Interviewer: What surface of the target does this binder cover?

Designer: It covers a largely hydrophobic face formed by the target's strands, along with an extended stretch near the C-terminus. The target is a PqqD family protein from an uncultured Desulfovibrio species, and the 90-residue minibinder lays its first helix across that face and its first strand beside that stretch. All the structures are computer models, and every effect on binding is predicted from them, not measured.

Interviewer: The target sequence is: MPGYVLNGEKMLCDVIDGIALVIDTQISTYYGLNAWGTAVLECLLRGAATEDVCDRLTAIPDAPANMADRLDAFVERLLAFEILVEGGATAADVTLDPELGRREGFRLMVDCYSDVTASPLPAPAAAVSA

The binder starts as: SSFFYFKLYIMLQVFKENVLEGIYKDAKRWKINMKKGDSVIIERKSDTTYEITFSDGTTDEFIVTKLKDGRYEFRFKKMGRVFVNPNLNR

Folding the sequences together gives this model.
Amino acid sequence: MPGYVLNGEKMLCDVIDGIALVIDTQISTYYGLNAWGTAVLECLLRGAATEDVCDRLTAIPDAPANMADRLDAFVERLLAFEILVEGGATAADVTLDPELGRREGFRLMVDCYSDVTASPLPAPAAAVSA
Amino acid sequence: SSFFYFKLYIMLQVFKENVLEGIYKDAKRWKINMKKGDSVIIERKSDTTYEITFSDGTTDEFIVTKLKDGRYEFRFKKMGRVFVNPNLNR
């Protein structure tokens, strides 16, 4: 399987308190990942092969039986959002904290936030003159 | 929770784009609205000081400082947290 890199022409990724924020620099769209998804994303962006990440995840004794399917779906969502693009892989170790996975129910979540707007308001307790 | 700060960070980026550097800079009061029901009201108190009202009615104040590299710093008084918008120059 190919490696993945951030779509750097479109996306900026920042991590705040273990939560990845991805900003689409071309439109007003933002993506938030849960802590477990952030840890997995960071492994991929460091150049870990997806199959090595999968091997590490499925080796966790209390991981759900569908953990490999969860990873595949997660990567597919990141590709569909254009957060990731295929790129050359580098050799990188997979470091994941299983306790973080347990706290998150091993869910790999990415949510899309669009339609965030700003609008001016009139002054409080004052009516606009007719 | 960790998503409170994440959502606030998004709303501050939108505030920067539409108010601090945008077409609404001359108003004194704004609503920042997210589709999932979160919103804040921001009111200018001075040239650099703003009051924010969260959807639960609680308030905070923040000071806006434009940094040397062009980014904006948002320093919150009650929560004691500092946010800096990302550098989108690439």

What does I32->H do in the binder's first strand?

Designer: That mutant ranks far lower than the start. I32 rests against the target's A118, and with histidine the binder has no reliable modelled placement. A polar ring may suit this nonpolar contact poorly, but there are no new contacts to check that against.

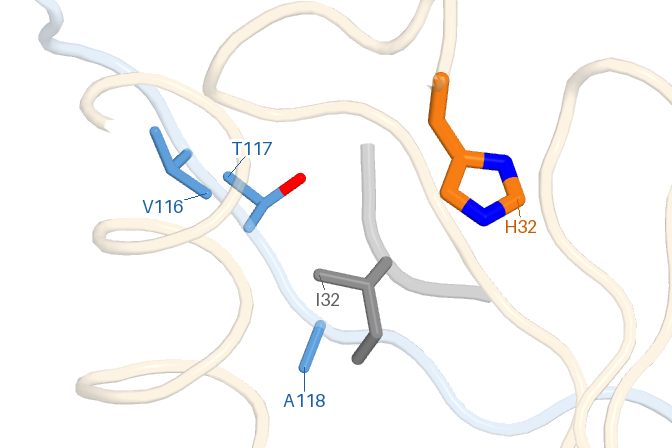
I32->H laid onto the earlier pose, with the old side chain gray, the new one orange and target V116, T117 and A118 blue. Each close-up shows one of several predicted models, with close polar atoms joined by dashes; the text follows the consensus of the predictions, so the two can differ.

Interviewer: And F6->K, in the first helix?

Designer: The ranking holds about level. Phenylalanine touches target L21, Y31, G32 and Y113, whereas lysine keeps G32, reaches I19 and forms a salt bridge with D111. That charge pair, with new hydrogen bonds elsewhere on the helix, may offset the lost packing. The starting sequence remains the working design, which only a higher-ranking mutant replaces.

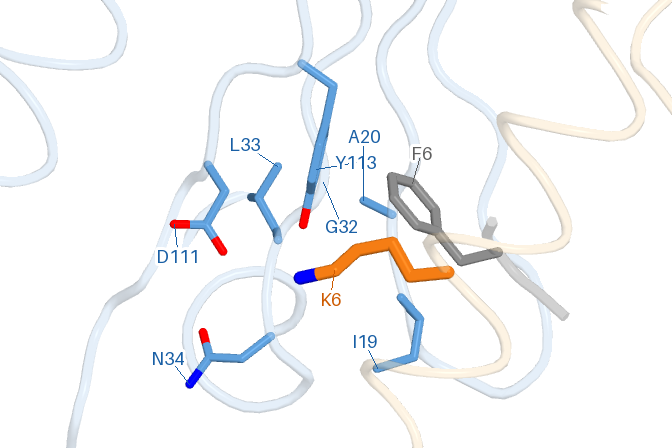
F6->K with target I19, G32, D111 and Y113.

Interviewer: What about reversing a charge in the first strand with K31->E?

Designer: The predicted effect is positive, and E31 joins the working design. Both residues make a backbone hydrogen bond with target S119 and lie against L121, so the contacts don't explain the gain. Glutamate may sit more comfortably among the binder's nearby positive charges.

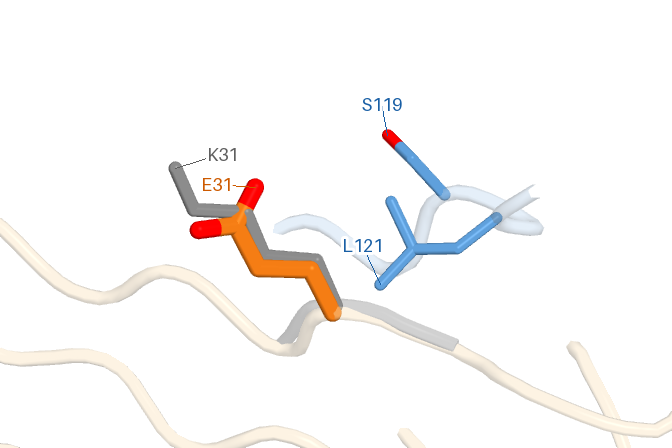
K31->E beside target S119 and L121.

Interviewer: How does R90->K fare, at the binder's C-terminus?

Designer: It ranks about the same, so arginine stays. Neither side chain holds a steady contact with the target in this comparison, and the positive charge is preserved.

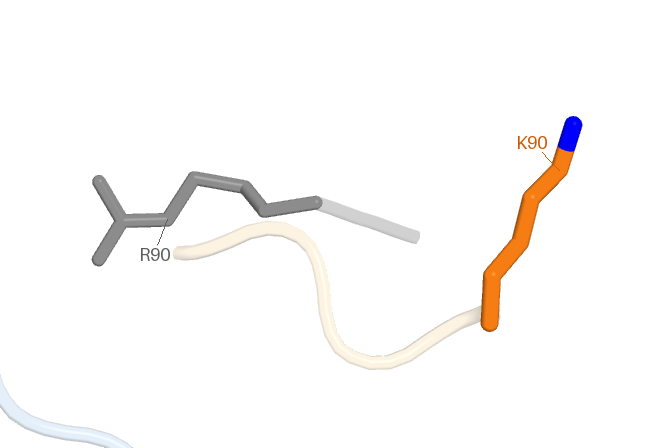
R90->K with the old binder laid onto the new pose and no target residue near enough to draw.

Interviewer: What happens with Y9->D in the helix?

Designer: The predicted effect is neutral. Tyrosine hydrogen-bonds to target D14, and aspartate instead puts a like charge beside it, while still touching I16 and L21. That looks unfavorable, but binder R90 gains hydrogen bonds to the backbone of target D24 and I27, which may compensate.

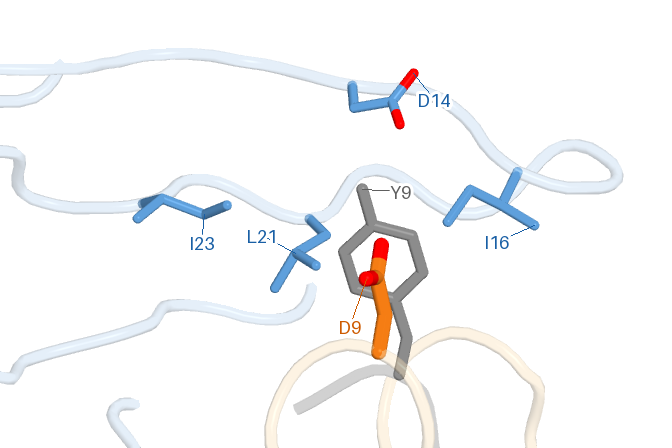
Y9->D with target D14, I16 and L21.

Interviewer: And V14->Y, further along the helix?

Designer: This one ranks lower. Valine fits against target Y30, V116 and T117. Tyrosine loses T117, and binder I10 also loses its contact with target V116, suggesting that the large ring disturbs how the helix sits.

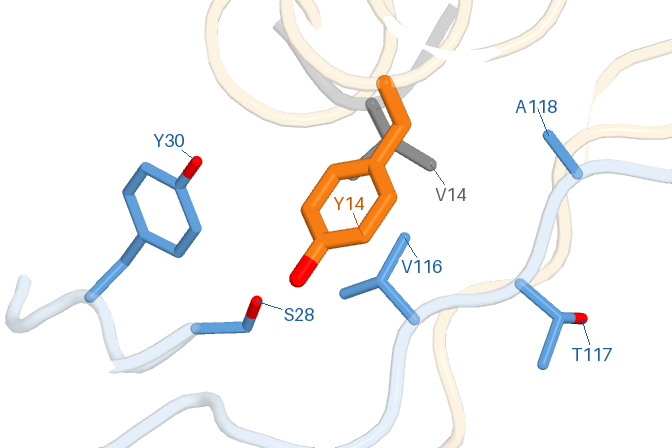
V14->Y among target Y30, V116 and T117.

Interviewer: What comes of R29->G in the first strand?

Designer: The predicted effect is strongly negative. R29 pairs its backbone with target L121 and lies against L121 and P124, while the glycine mutant yields no trustworthy pose. Glycine can still make backbone hydrogen bonds, so lost side-chain packing and a floppier strand are the likelier causes.

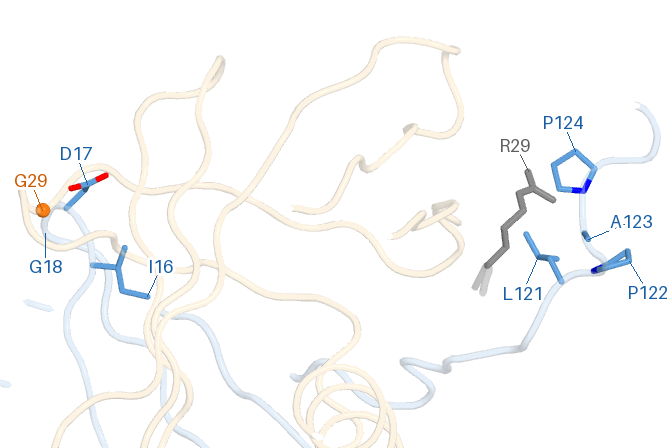
R29->G laid onto the earlier pose, with target L121, P122 and P124.

Interviewer: How about P86->L, in the binder's C-terminal loop?

Designer: It ranks lower than the working design. Proline contacts target L12 and I23, and leucine keeps I23 but trades L12 for D14. Giving up a hydrophobic neighbor for a charged one may be a poor exchange, and binder F3 also comes away from target I19.

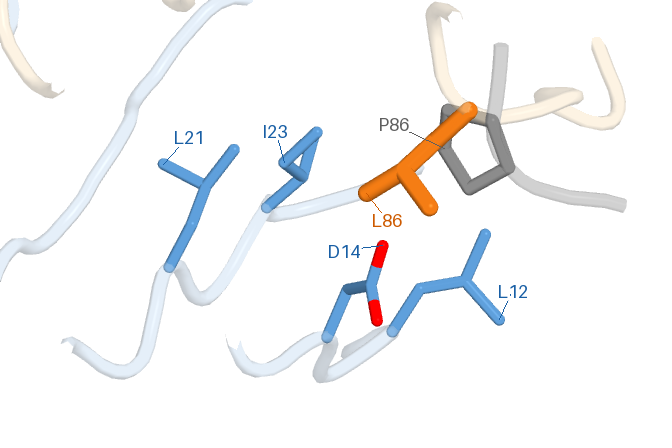
P86->L with target L12, D14 and I23.

Interviewer: What does E17->R do in the helix?

Designer: Its predicted effect is negative. Glutamate only grazes target S28 and Y30, whereas arginine forms a hydrogen bond with S28. The contacts don't account for the drop, and an added hydrogen bond evidently doesn't guarantee a gain.

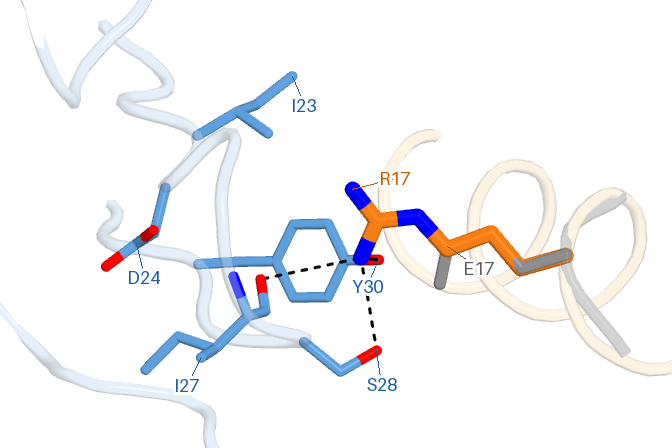
E17->R near target S28 and Y30.

Interviewer: And R81->D, in the binder's sixth strand?

Designer: The mutant ranks lower. R81 forms a salt bridge with target D17, and aspartate finds no lasting contact. The likely cost is the loss of a positive partner for that acidic residue.

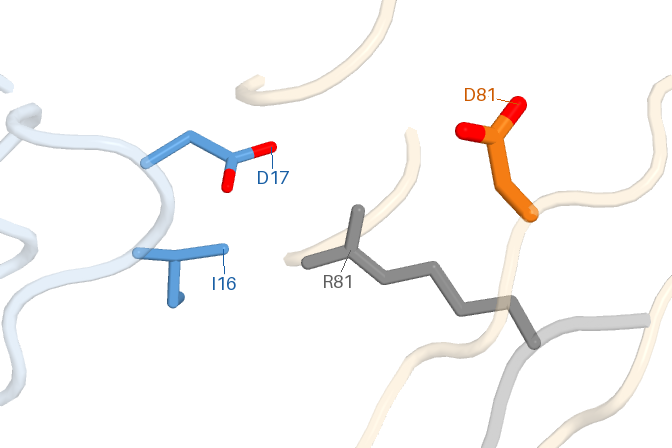
R81->D with target I16 and D17.

Interviewer: What about F3->Q, at the start of the helix?

Designer: Here the predicted effect is negative. Phenylalanine leans on target I19, while glutamine leaves it and merely brushes Y113. Binder P86 loses target L12 as well. A polar amide is probably a poor substitute for a ring covering a hydrophobic side chain.

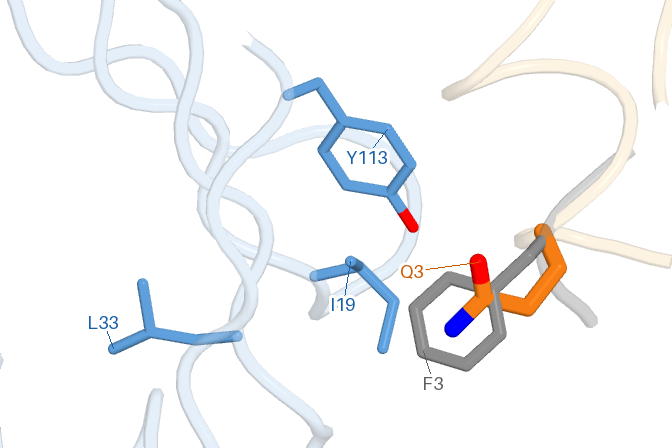
F3->Q with target I19, L33 and Y113.

Interviewer: How does P86->F fare in the C-terminal loop?

Designer: It ranks higher, so the working design now carries F86 alongside E31. The ring spans target L12, D14 and I23, reaching D14 without giving up L12 as leucine does. That broader coverage may be the reason, although binder F3 also gains target L33 and N34, and binder R90 gains a hydrogen bond to the backbone of target D24.

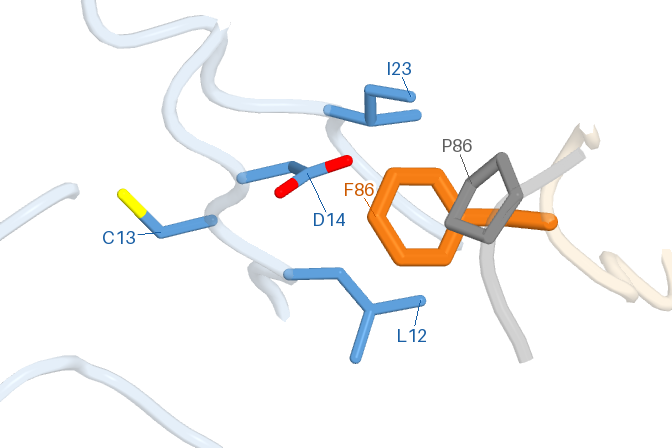
P86->F with target L12, D14 and I23.

Interviewer: And R81->F in the sixth strand?

Designer: That ranks far lower. The salt bridge to target D17 disappears, and the ring makes no stable contact in its place. Binder F3, L88 and R90 lose some packing too. Since both an acidic and an aromatic replacement fall short, this position appears to favor a positive charge.

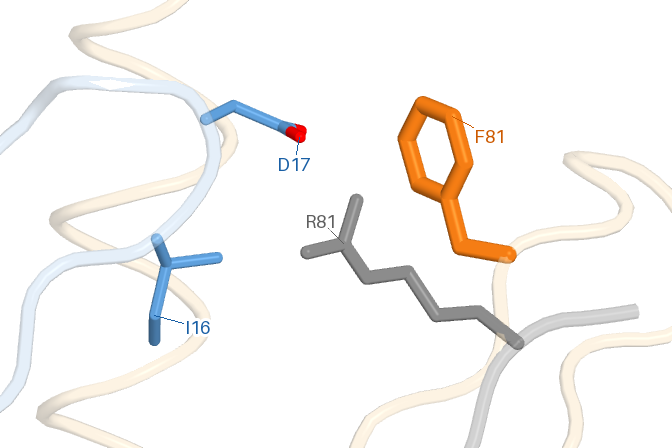
R81->F with target I16 and D17.

Interviewer: What happens with N89->Y, near the binder's C-terminus?

Designer: The predicted effect is negative. Either residue only skims target T25, but the neighboring binder R90 loses its hydrogen bonds to target Y30 and the D24 backbone, along with its packing against I27. The cost seems indirect, perhaps through a shift in the tail.

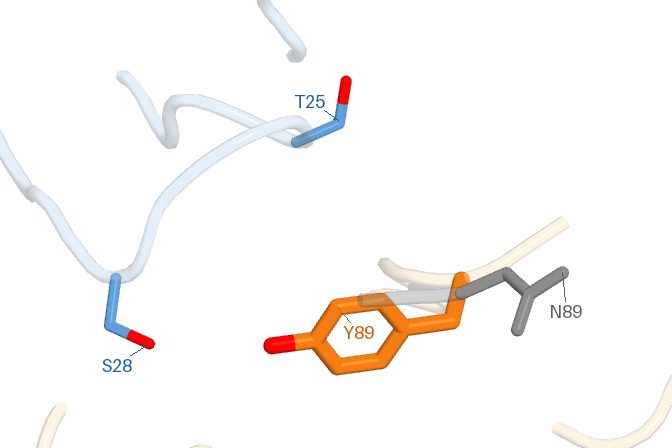
N89->Y near target T25 and S28.

Interviewer: What about K35->S, at the end of the first strand?

Designer: It ranks lower. Lysine has no persistent target contact here, and serine adds a hydrogen bond to the backbone of target S114. However, binder F3 loses target I19, L33 and N34, and that loss may outweigh the local gain.

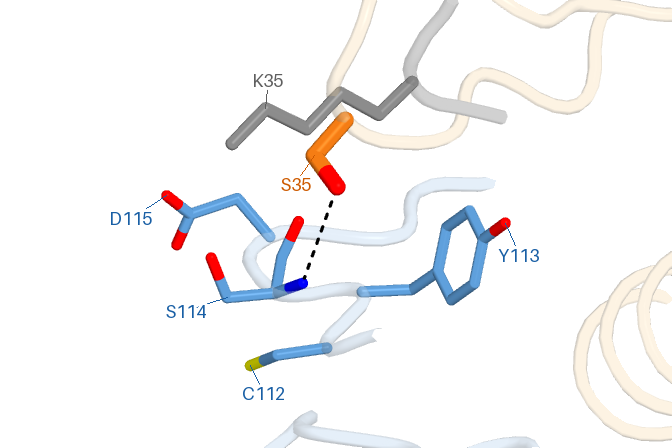
K35->S with target Y113, S114 and D115.

Interviewer: How does F6->L do in the helix?

Designer: The predicted effect is positive, and L6 enters the working design. Leucine keeps target I19, L21 and G32 while dropping Y31 and Y113. Losing contacts doesn't itself explain a gain. Possibly leucine fits more easily than the ring while retaining the hydrophobic contact with L21 that lysine lacks.

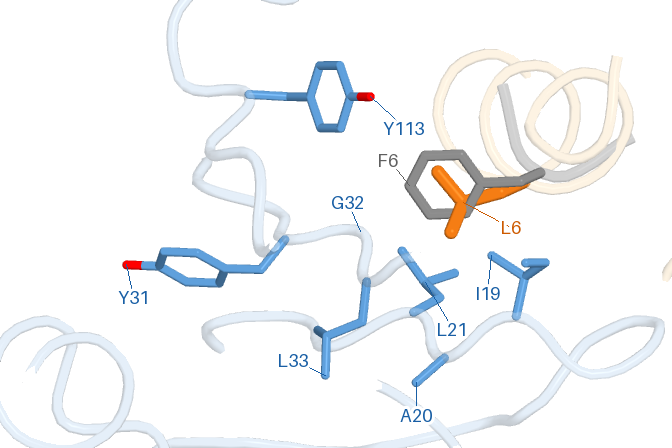
F6->L among target I19, L21, Y31, G32 and Y113.

Interviewer: And E31->L in the first strand?

Designer: This mutant ranks far lower. The backbone hydrogen bond to target S119 and the contact with L121 both persist, so the contacts leave the drop unexplained. Glutamate outranks both lysine and leucine in their respective comparisons, which hints that its negative charge matters.

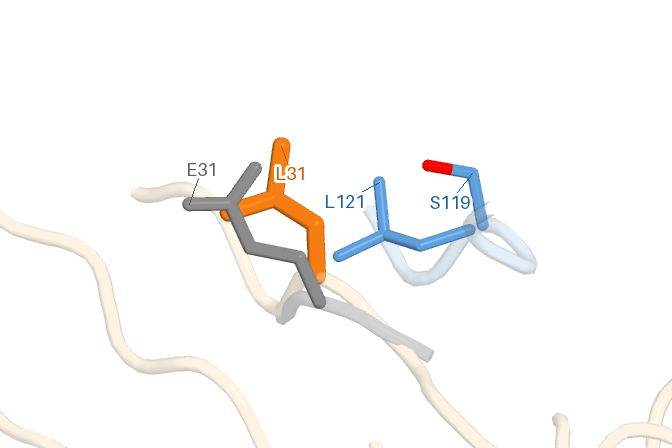
E31->L beside target S119 and L121.

Interviewer: What does N18->E do in the helix?

Designer: The ranking is essentially unchanged, and N18 stays. Both residues touch target A118, and glutamate adds a hydrogen bond to its backbone. That bond may only repay the cost of drawing a charged group out of water.

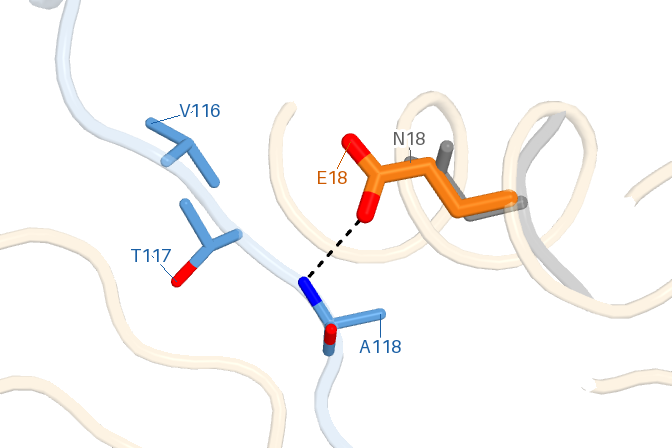
N18->E with target V116, T117 and A118.

Interviewer: How about L88->I in the C-terminal loop?

Designer: The predicted effect is neutral, so leucine is kept. Both isomers sit against target I23 and T25, suggesting that this spot tolerates either branching pattern.

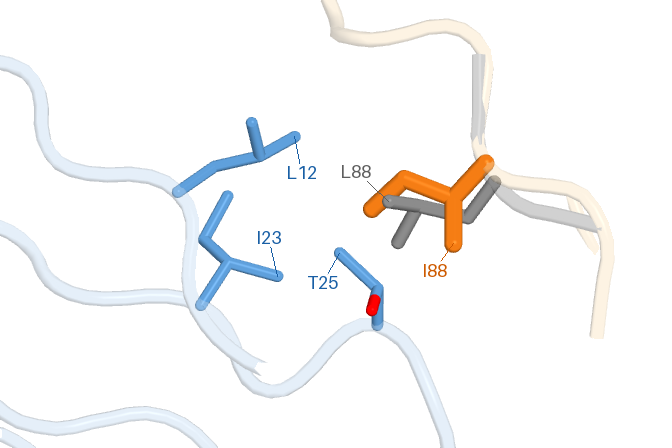
L88->I with target L12, I23 and T25.

Interviewer: Which design comes out best overall?

Designer: The one carrying F6->L/K31->E/P86->F, which ranks far higher than the start and has a confidently predicted interface. Its sequence is: SSFFYLKLYIMLQVFKENVLEGIYKDAKRWEINMKKGDSVIIERKSDTTYEITFSDGTTDEFIVTKLKDGRYEFRFKKMGRVFVNFNLNR

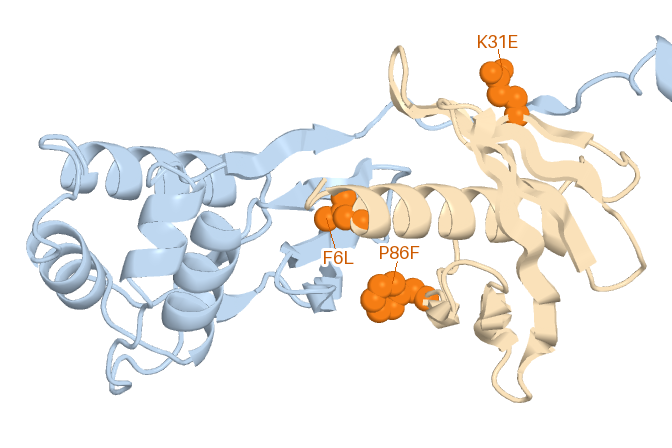
The final complex, with the target pale blue, the binder pale orange and the side chains of F6->L/K31->E/P86->F as orange spheres.

Interviewer: So what does this target want from a binder?

Designer: The predictions favor a hydrophobic helix face, with binder F3, L6, I10 and V14 covering target I19, L21, Y30, G32 and V116. Among the residues compared, phenylalanine suits position 3, leucine position 6 and compact valine position 14. They also favor a strand in which binder R29, E31 and N33 pair through their backbones with target L121, S119 and T117, with an acidic side chain at 31 and nonpolar I32 against target A118.

Around that core, the models prefer a positive residue at binder 81 facing target D17, an aromatic ring at 86 spanning target L12, D14 and I23, and a tail that lets binder R90 reach the target. Binder positions 9, 18 and 88 tolerate the changes examined. The predictions argue against glycine at 29, leucine at 31, histidine at 32 and loss of the charge at 81, as well as a polar residue at 3 or a bulky ring at 14. They also give no reason to chase a new hydrogen bond for its own sake, especially when hydrophobic packing is lost elsewhere.